Researcher: The target is nucleoside triphosphate pyrophosphatase from Pleomorphochaeta sp.

Target sequence: MKNIILASNSKARLKLLKDNGFNVQVKATNIEEISDEKEPGKLVEDLANQKLQACLSTLDKPINSIVLAADTMLFYKNELIGKAKDKKEAYQTLKKLSNNQHQIYSSYAIYLPDNTLKSGYESVDVYFKNLSDLTIMHYLDNNEWIGAAGSYRIQGEGRSLVKQINGDFNVAVGLPLMSISDLIKLT

Starting minibinder: MLYLYGYESYEFKDKDGNVLATRERRRYRYRDENGELKEKTKFTYTFPDYDMEYLSKNPKYFEL

Backbone model:
């Protein structure tokens, strides 16, 4: 069982790693997330690299563990869709995504014990059902949307809003797990 | 360039046997620019429609 230091407070990412047989220690750091990257994949990759470097700076050398950082963002027609500040904004977000396609990008940045640094990203296409106003309001009444990019959580009840996903479901949850697993198997 | 060599369909079900999602996995082989044999996997997840009147009356039954 390989040990991973996870530079993230995401419970979903932690669960994904544990469910895939990793022994995980969480060590997240607070950083100001600023990037000049314009392309969605490069943006999330840059942010994951920044989180990785911040975490590495807190660790005693030599570092004998795999260290993993990640970032996840939602884009609709190339516009970043963030967290809603209130229920009205959440409603407008879900109305916009209704019967439309959006993309979720998840990145990784990884340090391997041989001092190798790697990073990358994967994306998925997410297709929403045609949502009635009643459906949207019903979902928003359960508070799951609070703090979620796009005002929904696909790993929870927000799955009922989704018609189809093209790509790895784990990317929509928060990790490009196929890319990460390939890298770890090579070590 | 992608050659399909594997297809699997898996149904995620609740305790009563209702399908909650279907996952299709398609596995491909291809040769990269150096002529080396590589593999690629693609997933599609499809979610059935639920009666939203039912959901209004049973808000917690969709936990997975």
């Amino acid at each position: 069982m390989k040990n991973i230091i996870l530079a993230s407070n995401s419970k979903a990412r932690l669960k994904l790693l544990k469910d895939n047989g990793f022994n995980v220690q969480v060590k997240a750091t607070n950083i100001e997330e600023i990037s000049d990257e314009k392309e969605p994949g490069k943006l999330v990759e840059d942010l994951a690299n920044q989180k990785l470097q911040a975490c590495l700076s807190t660790l005693d050398k030599p570092i004998n563990s795999i260290v993993l950082a990640a970032d996840t963002m939602l884009f609709y027609k190339n516009e970043l869709i963030g967290k809603a500040k209130d229920k009205k904004e959440a409603y407008q977000t879900l109305k916009k995504l209704s019967n439309n396609q959006h993309q979720i990008y998840s990145s990784y940045a990884i340090y391997l014990p041989d001092n190798t640094l790697k990073s990358g990203y994967e994306s998925v296409d997410v297709y929403f059902k045609n949502l009635s106003d009643l459906t949207i309001m019903h979902y928003l009444d359960n508070n799951e949307w609070i703090g979620a990019a796009g005002s929904y959580r696909i790993q929870g009840e927000g799955r009922s809003l989704v018609k189809q996903i093209n790509g790895d479901f784990n990317v929509a949850v928060g990790l490009p797990l196929m890319s990460i697993s390939d890298l770890i198997k090579l070590t | 360039m992608l050659y399909l060599y594997g297809y699997e369909s898996y149904e995620f079900k609740d305790k009563d046997g209702n399908v909650l999602a279907t996952r299709e996995r398609r596995r491909y082989r291809y040769r990269d620019e150096n002529g080396e044999l590589k593999e690629k996997t693609k997933f599609t997840y499809t979610f059935p429609d639920y009666d939203m009147e039912y959901l209004s009356k049973n808000p917690k039954y969709f936990e997975l």

Modeller: All structures and binding outcomes here are computed predictions, not laboratory measurements.

Researcher: The binder's loop residue Leu64 rests against target Arg159. Is my colleague right that Leu64Ile should bind more poorly?

Modeller: No, predicted binding is comparable, so the starting design remains the reference. Ile64 meets target Phe169 instead, apparently an even trade.

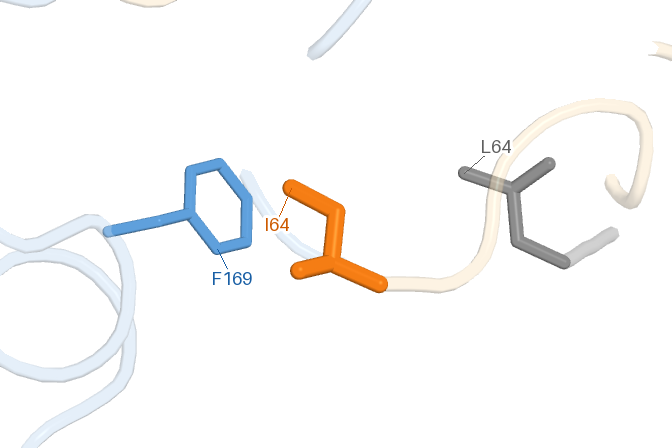
Leu64Ile near target Phe169, with the old side chain overlaid in gray, the new one orange and target residues blue. These views use one predicted model apiece and draw its polar contacts as dashes; only those that persist from model to model count as bonds in the text.

Researcher: Thr46, on the binder's third strand, grazes target Lys163 and Gln164, while Leu64 touches target Arg159. Which binds more tightly, Thr46Lys/Leu64Phe or the reference?

Modeller: The variant is predicted to, and becomes the reference. Lys46 lies against target Gln164 and Phe64 against target Phe169. Longer reach or aromatic packing could help, but this design cannot separate them.

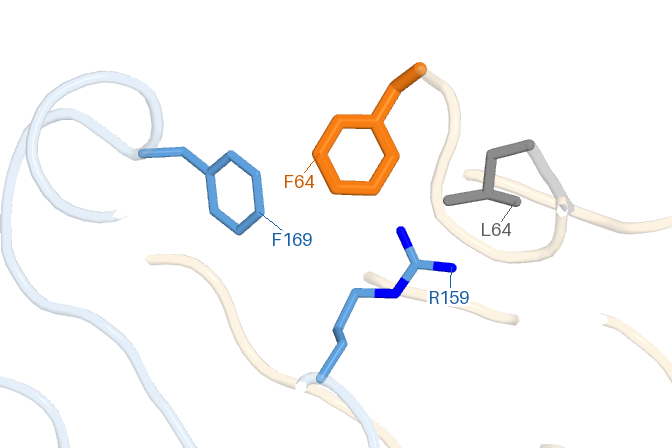
Leu64Phe with target Arg159 and Phe169.

Researcher: On that strand, Phe47 contacts target Arg159, Val162, Ile165 and Phe169, and shares a backbone hydrogen bond with Lys163. Does Phe47Val weaken the interaction?

Modeller: Yes, predicted binding falls sharply. No reliable pose emerges; valine is probably too short to fill this largely hydrophobic site.

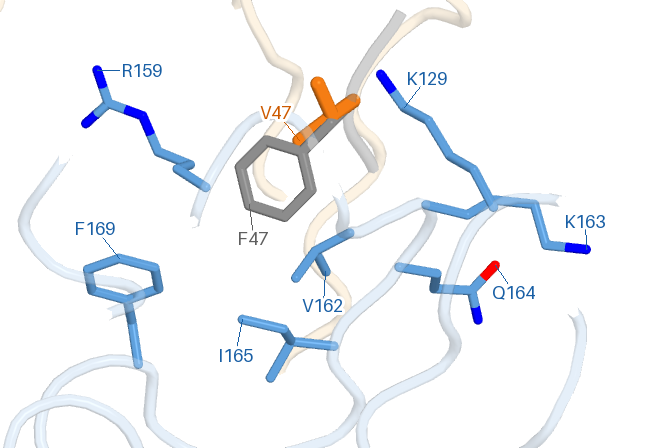
Phe47Val overlaid on the reference pose, near target Arg159, Val162, Ile165 and Phe169.

Researcher: The binder's helical Leu55 touches target Ser160, and its loop residue Phe62 skims target Arg159. Is Leu55Phe/Phe62Val a poorer binder, as my colleague suspects?

Modeller: No, modelled binding is similar, and the reference stays. Phe55 still meets target Ser160, and Val62 settles against Arg159. Binder Tyr45 gains contact with target Ile165, but binder Glu63 approaches the like-charged target Asp19, so gains and costs may cancel.

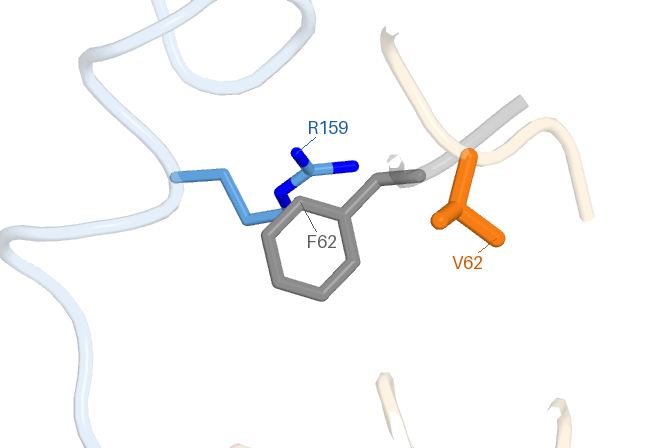
Phe62Val beside target Arg159.

Researcher: Phe47Asp replaces the ring lying against target Val162, Ile165 and their neighbours. Does the variant or the reference bind more tightly?

Modeller: The reference, by a wide predicted margin. The variant cannot be placed confidently. Aspartate likely loses the ring's packing and puts a charge where shedding water is costly.

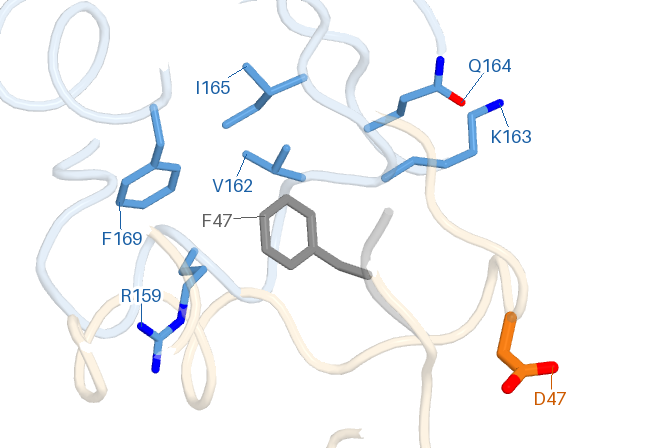
Phe47Asp overlaid on the reference pose, near target Arg159, Val162, Ile165 and Phe169.

Researcher: Binder Phe64 touches target Phe169. Does reverting it with Phe64Leu weaken binding?

Modeller: No, the computed interaction is essentially unaffected, and the reference keeps Phe64. Leu64 finds no steady partner, and binder Met52 leaves target Thr135. The ring seems dispensable here, hinting that Lys46 contributes to the earlier gain.

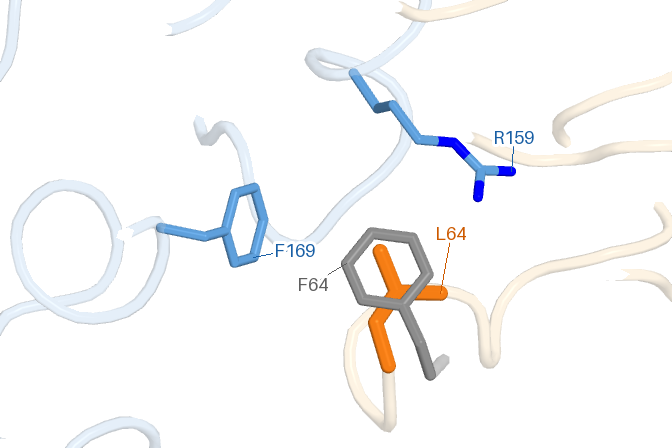
Phe64Leu with target Arg159 and Phe169.

Researcher: Tyr50, in a binder loop, only brushes target Lys129. My colleague expects Tyr50Ile to bind less well. Do you?

Modeller: No, the predictions are comparable, so the reference stands. Ile50 just reaches target Lys129 and Ser160, perhaps too lightly to matter. Binder Glu63 gains a salt bridge to target Lys15, while binder Met52 loses target Thr135.

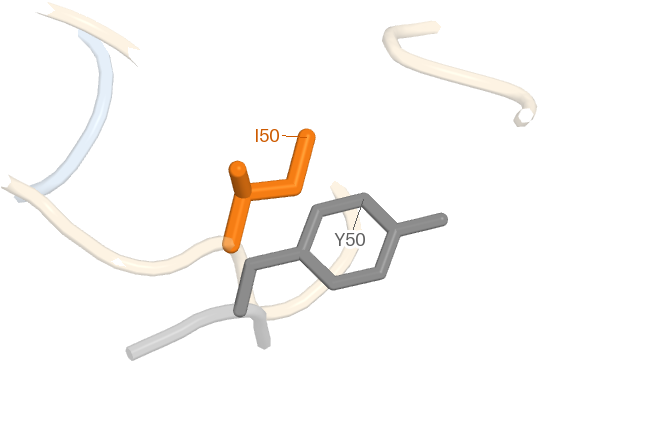
Tyr50Ile, with no target residue near enough to draw.

Researcher: Phe47Leu puts another hydrophobic residue where the ring meets target Val162, Ile165 and Phe169. Which design holds tighter?

Modeller: The reference is predicted to bind far better. Leucine yields no trustworthy pose, suggesting that this site needs the ring's size or flat shape as well as its hydrophobicity.

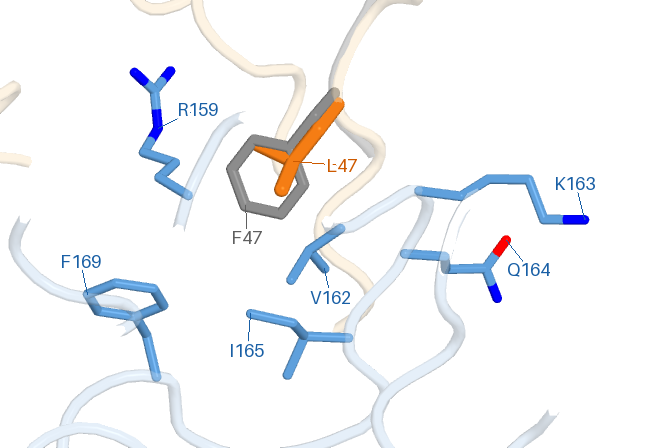
Phe47Leu among target Arg159, Val162, Ile165 and Phe169.

Researcher: Tyr45, on the binder's third strand, pairs its backbone with target Ile165 and leans on Phe169. Does Tyr45His weaken the interaction?

Modeller: Yes, severely in the prediction, leaving no dependable pose. The smaller, more polar ring may cover target Phe169 poorly and unsettle the strand pairing.

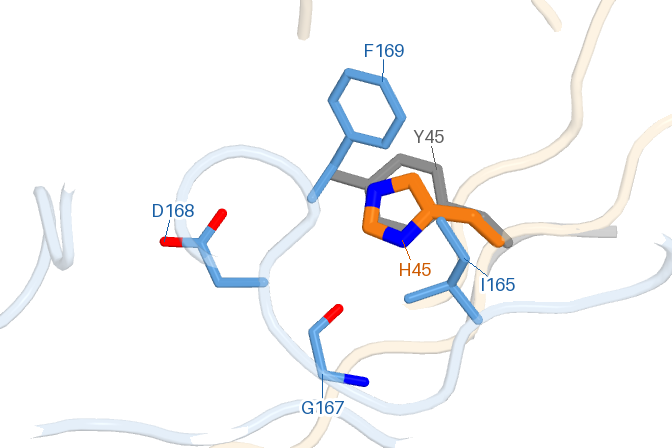
Tyr45His with target Ile165, Gly167, Asp168 and Phe169.

Researcher: Tyr50Ile/Leu55Phe changes the binder residues that graze target Lys129 and touch Ser160, respectively. Is my colleague right to expect poorer binding?

Modeller: No, predicted binding strengthens, making this the reference. Ile50 stays peripheral, while Phe55 spans target Arg159 and Ser160. Binder Ser56 gains a hydrogen bond to target Glu157, and binder Phe47 and Phe62 reach target Gln164 and Gln155, respectively. Binder Pro48 loses its hydrogen bond to target Lys129, and binder Met52 leaves target Thr135. Neither change brings a gain in its earlier design, so together they may reseat the binder.

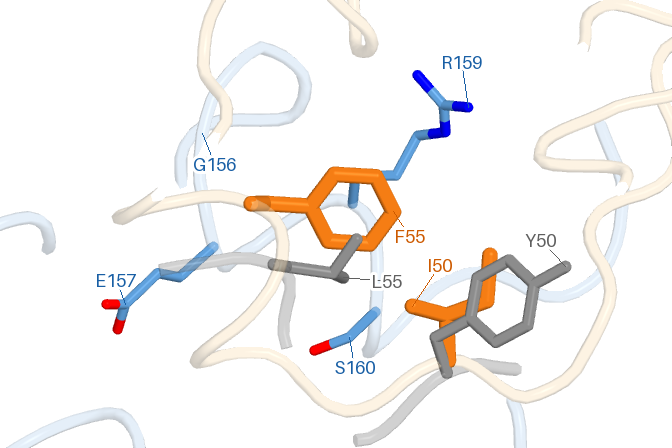
Tyr50Ile/Leu55Phe with target Gly156, Glu157, Arg159 and Ser160.

Researcher: Ser56, in the binder's helix, now touches and hydrogen-bonds to target Glu157. Which binds more tightly, Ser56Ala or the reference?

Modeller: The reference, according to the prediction. Ala56 hardly reaches target Glu157, and binder Leu20 loses a backbone hydrogen bond to target Arg159. The serine hydroxyl probably helps hold this region in place.

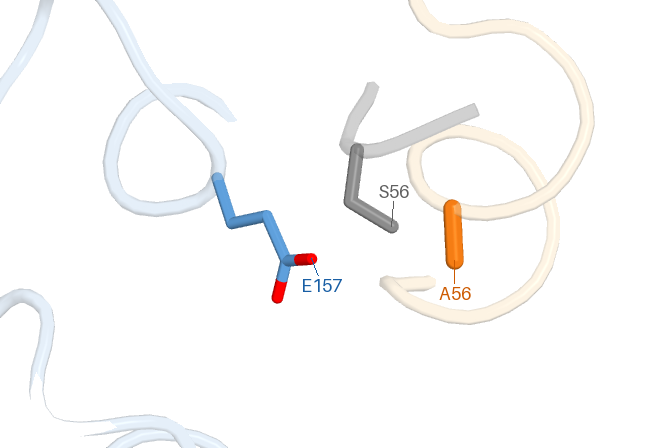
Ser56Ala beside target Glu157.

Researcher: The binder's loop residue Glu63 forms a salt bridge with target Lys15 but sits near Asp19. Does Glu63Met weaken binding?

Modeller: No, the modelled interaction tightens, and this becomes the reference. Met63 nestles against target Lys15, Leu16, Gln155 and Val173. Nonpolar packing and relief from charge repulsion plausibly outweigh the lost salt bridge.

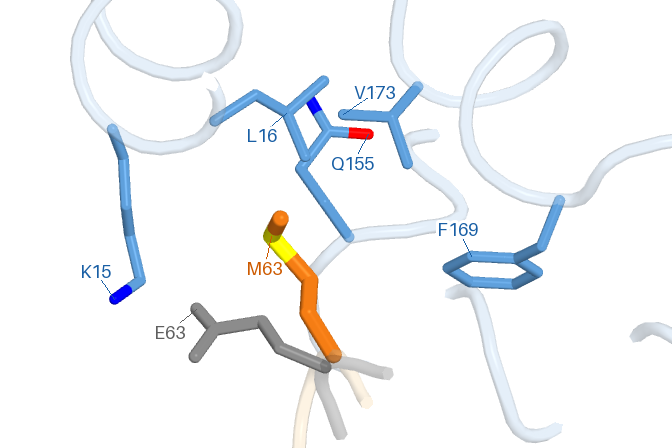
Glu63Met with target Lys15, Leu16, Gln155, Phe169 and Val173.

Researcher: Binder Lys46 lies along target Gln164, and binder Phe47 still occupies the site around target Ile165. My colleague thinks Lys46Glu/Phe47Leu binds more poorly. Is that so?

Modeller: Yes, predicted binding is far weaker, with no credible pose. Phe47Leu alone is similarly damaging in the earlier design and could explain this, leaving the effect of Lys46Glu unknown.

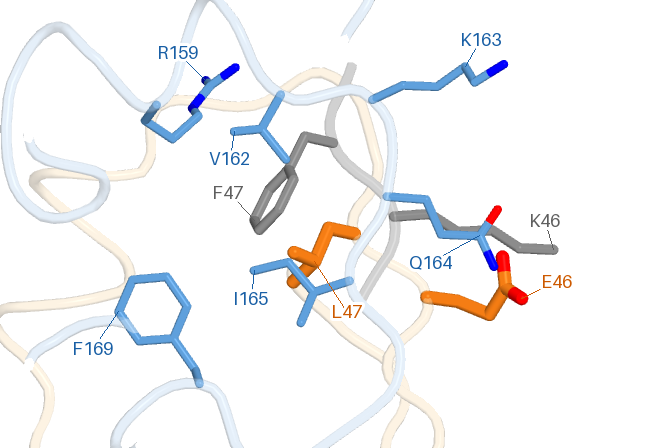
Lys46Glu/Phe47Leu near target Arg159, Val162, Gln164, Ile165 and Phe169.

Researcher: Ser9, on the binder's first strand, has no lasting target contact; Thr44, on its third, touches target Gln164. How does Ser9Ile/Thr44Ile compare with the reference?

Modeller: The reference is expected to bind more tightly. Ile9 also lacks a steady partner, Ile44 still meets target Gln164, and binder Met63 loses target Val173. That loss may matter, but the contacts don't reveal which change is responsible.

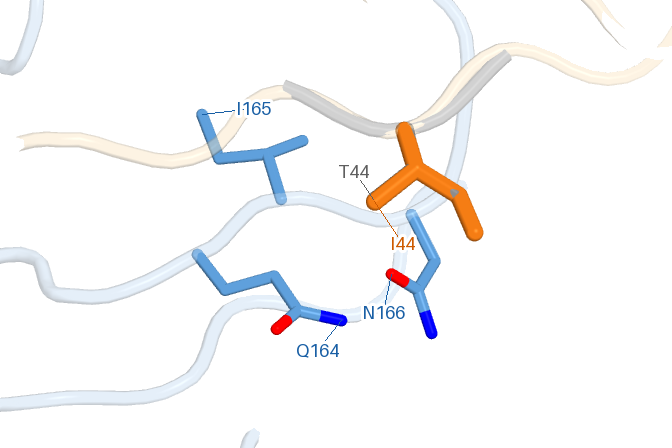
Thr44Ile with target Gln164, Ile165 and Asn166.

Researcher: Binder Phe62 now rests on target Gln155 and Gly156, with a backbone hydrogen bond to Arg159. Does Phe62Val alone weaken the interaction?

Modeller: No, predicted binding improves, and the change is kept. Val62 has the same partners, so the contacts don't explain the gain. Since it makes little difference when paired with Leu55Phe earlier, its benefit may depend on the surrounding residues.

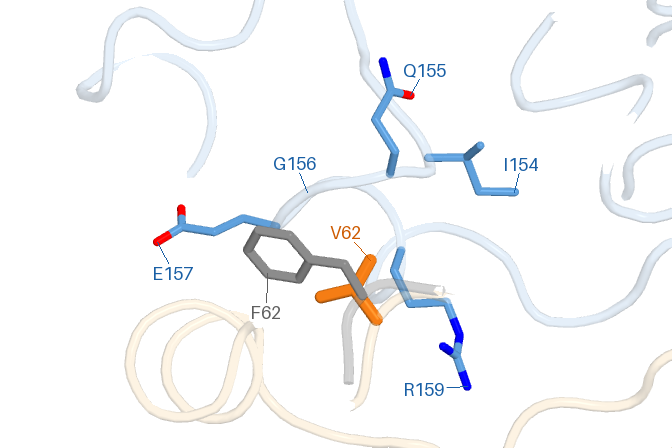
Phe62Val with target Ile154, Gln155, Gly156, Glu157 and Arg159.

Researcher: Which design is best overall?

Modeller: The one carrying Thr46Lys/Tyr50Ile/Leu55Phe/Phe62Val/Glu63Met/Leu64Phe. It is predicted to bind far better than the start, with a confidently modelled interface.

Final sequence: MLYLYGYESYEFKDKDGNVLATRERRRYRYRDENGELKEKTKFTYKFPDIDMEYFSKNPKYVMF

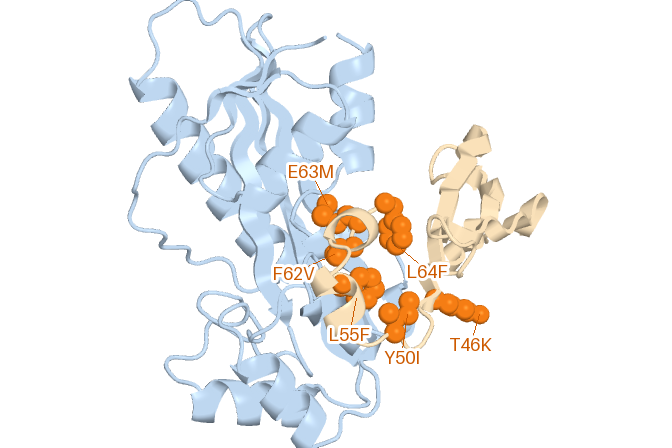
The final complex, with the target pale blue, the binder pale orange and side chains that differ from the start as orange spheres.

Researcher: What does this target want from a binder?

Modeller: The predictions favor a strand whose Phe43, Tyr45 and Phe47 pair with the backbone of target Gly167, Ile165 and Lys163. Large aromatic side chains appear important at binder positions 45 and 47, beside target Phe169.

Around that core, they favor a hydrogen-bonding serine at binder position 56 facing target Glu157, a flexible, nonpolar methionine at 63 reaching target Leu16 and Val173, and, in that setting, a compact valine at 62. Binder Ile50 and Phe55 are supported as a pair, as are Lys46 and Phe64, although position 64 tolerates several hydrophobic residues.

They argue against valine, leucine or aspartate at binder position 47, histidine at 45, alanine at 56, isoleucines at 9 and 44 together, and keeping glutamate at 63 near target Asp19.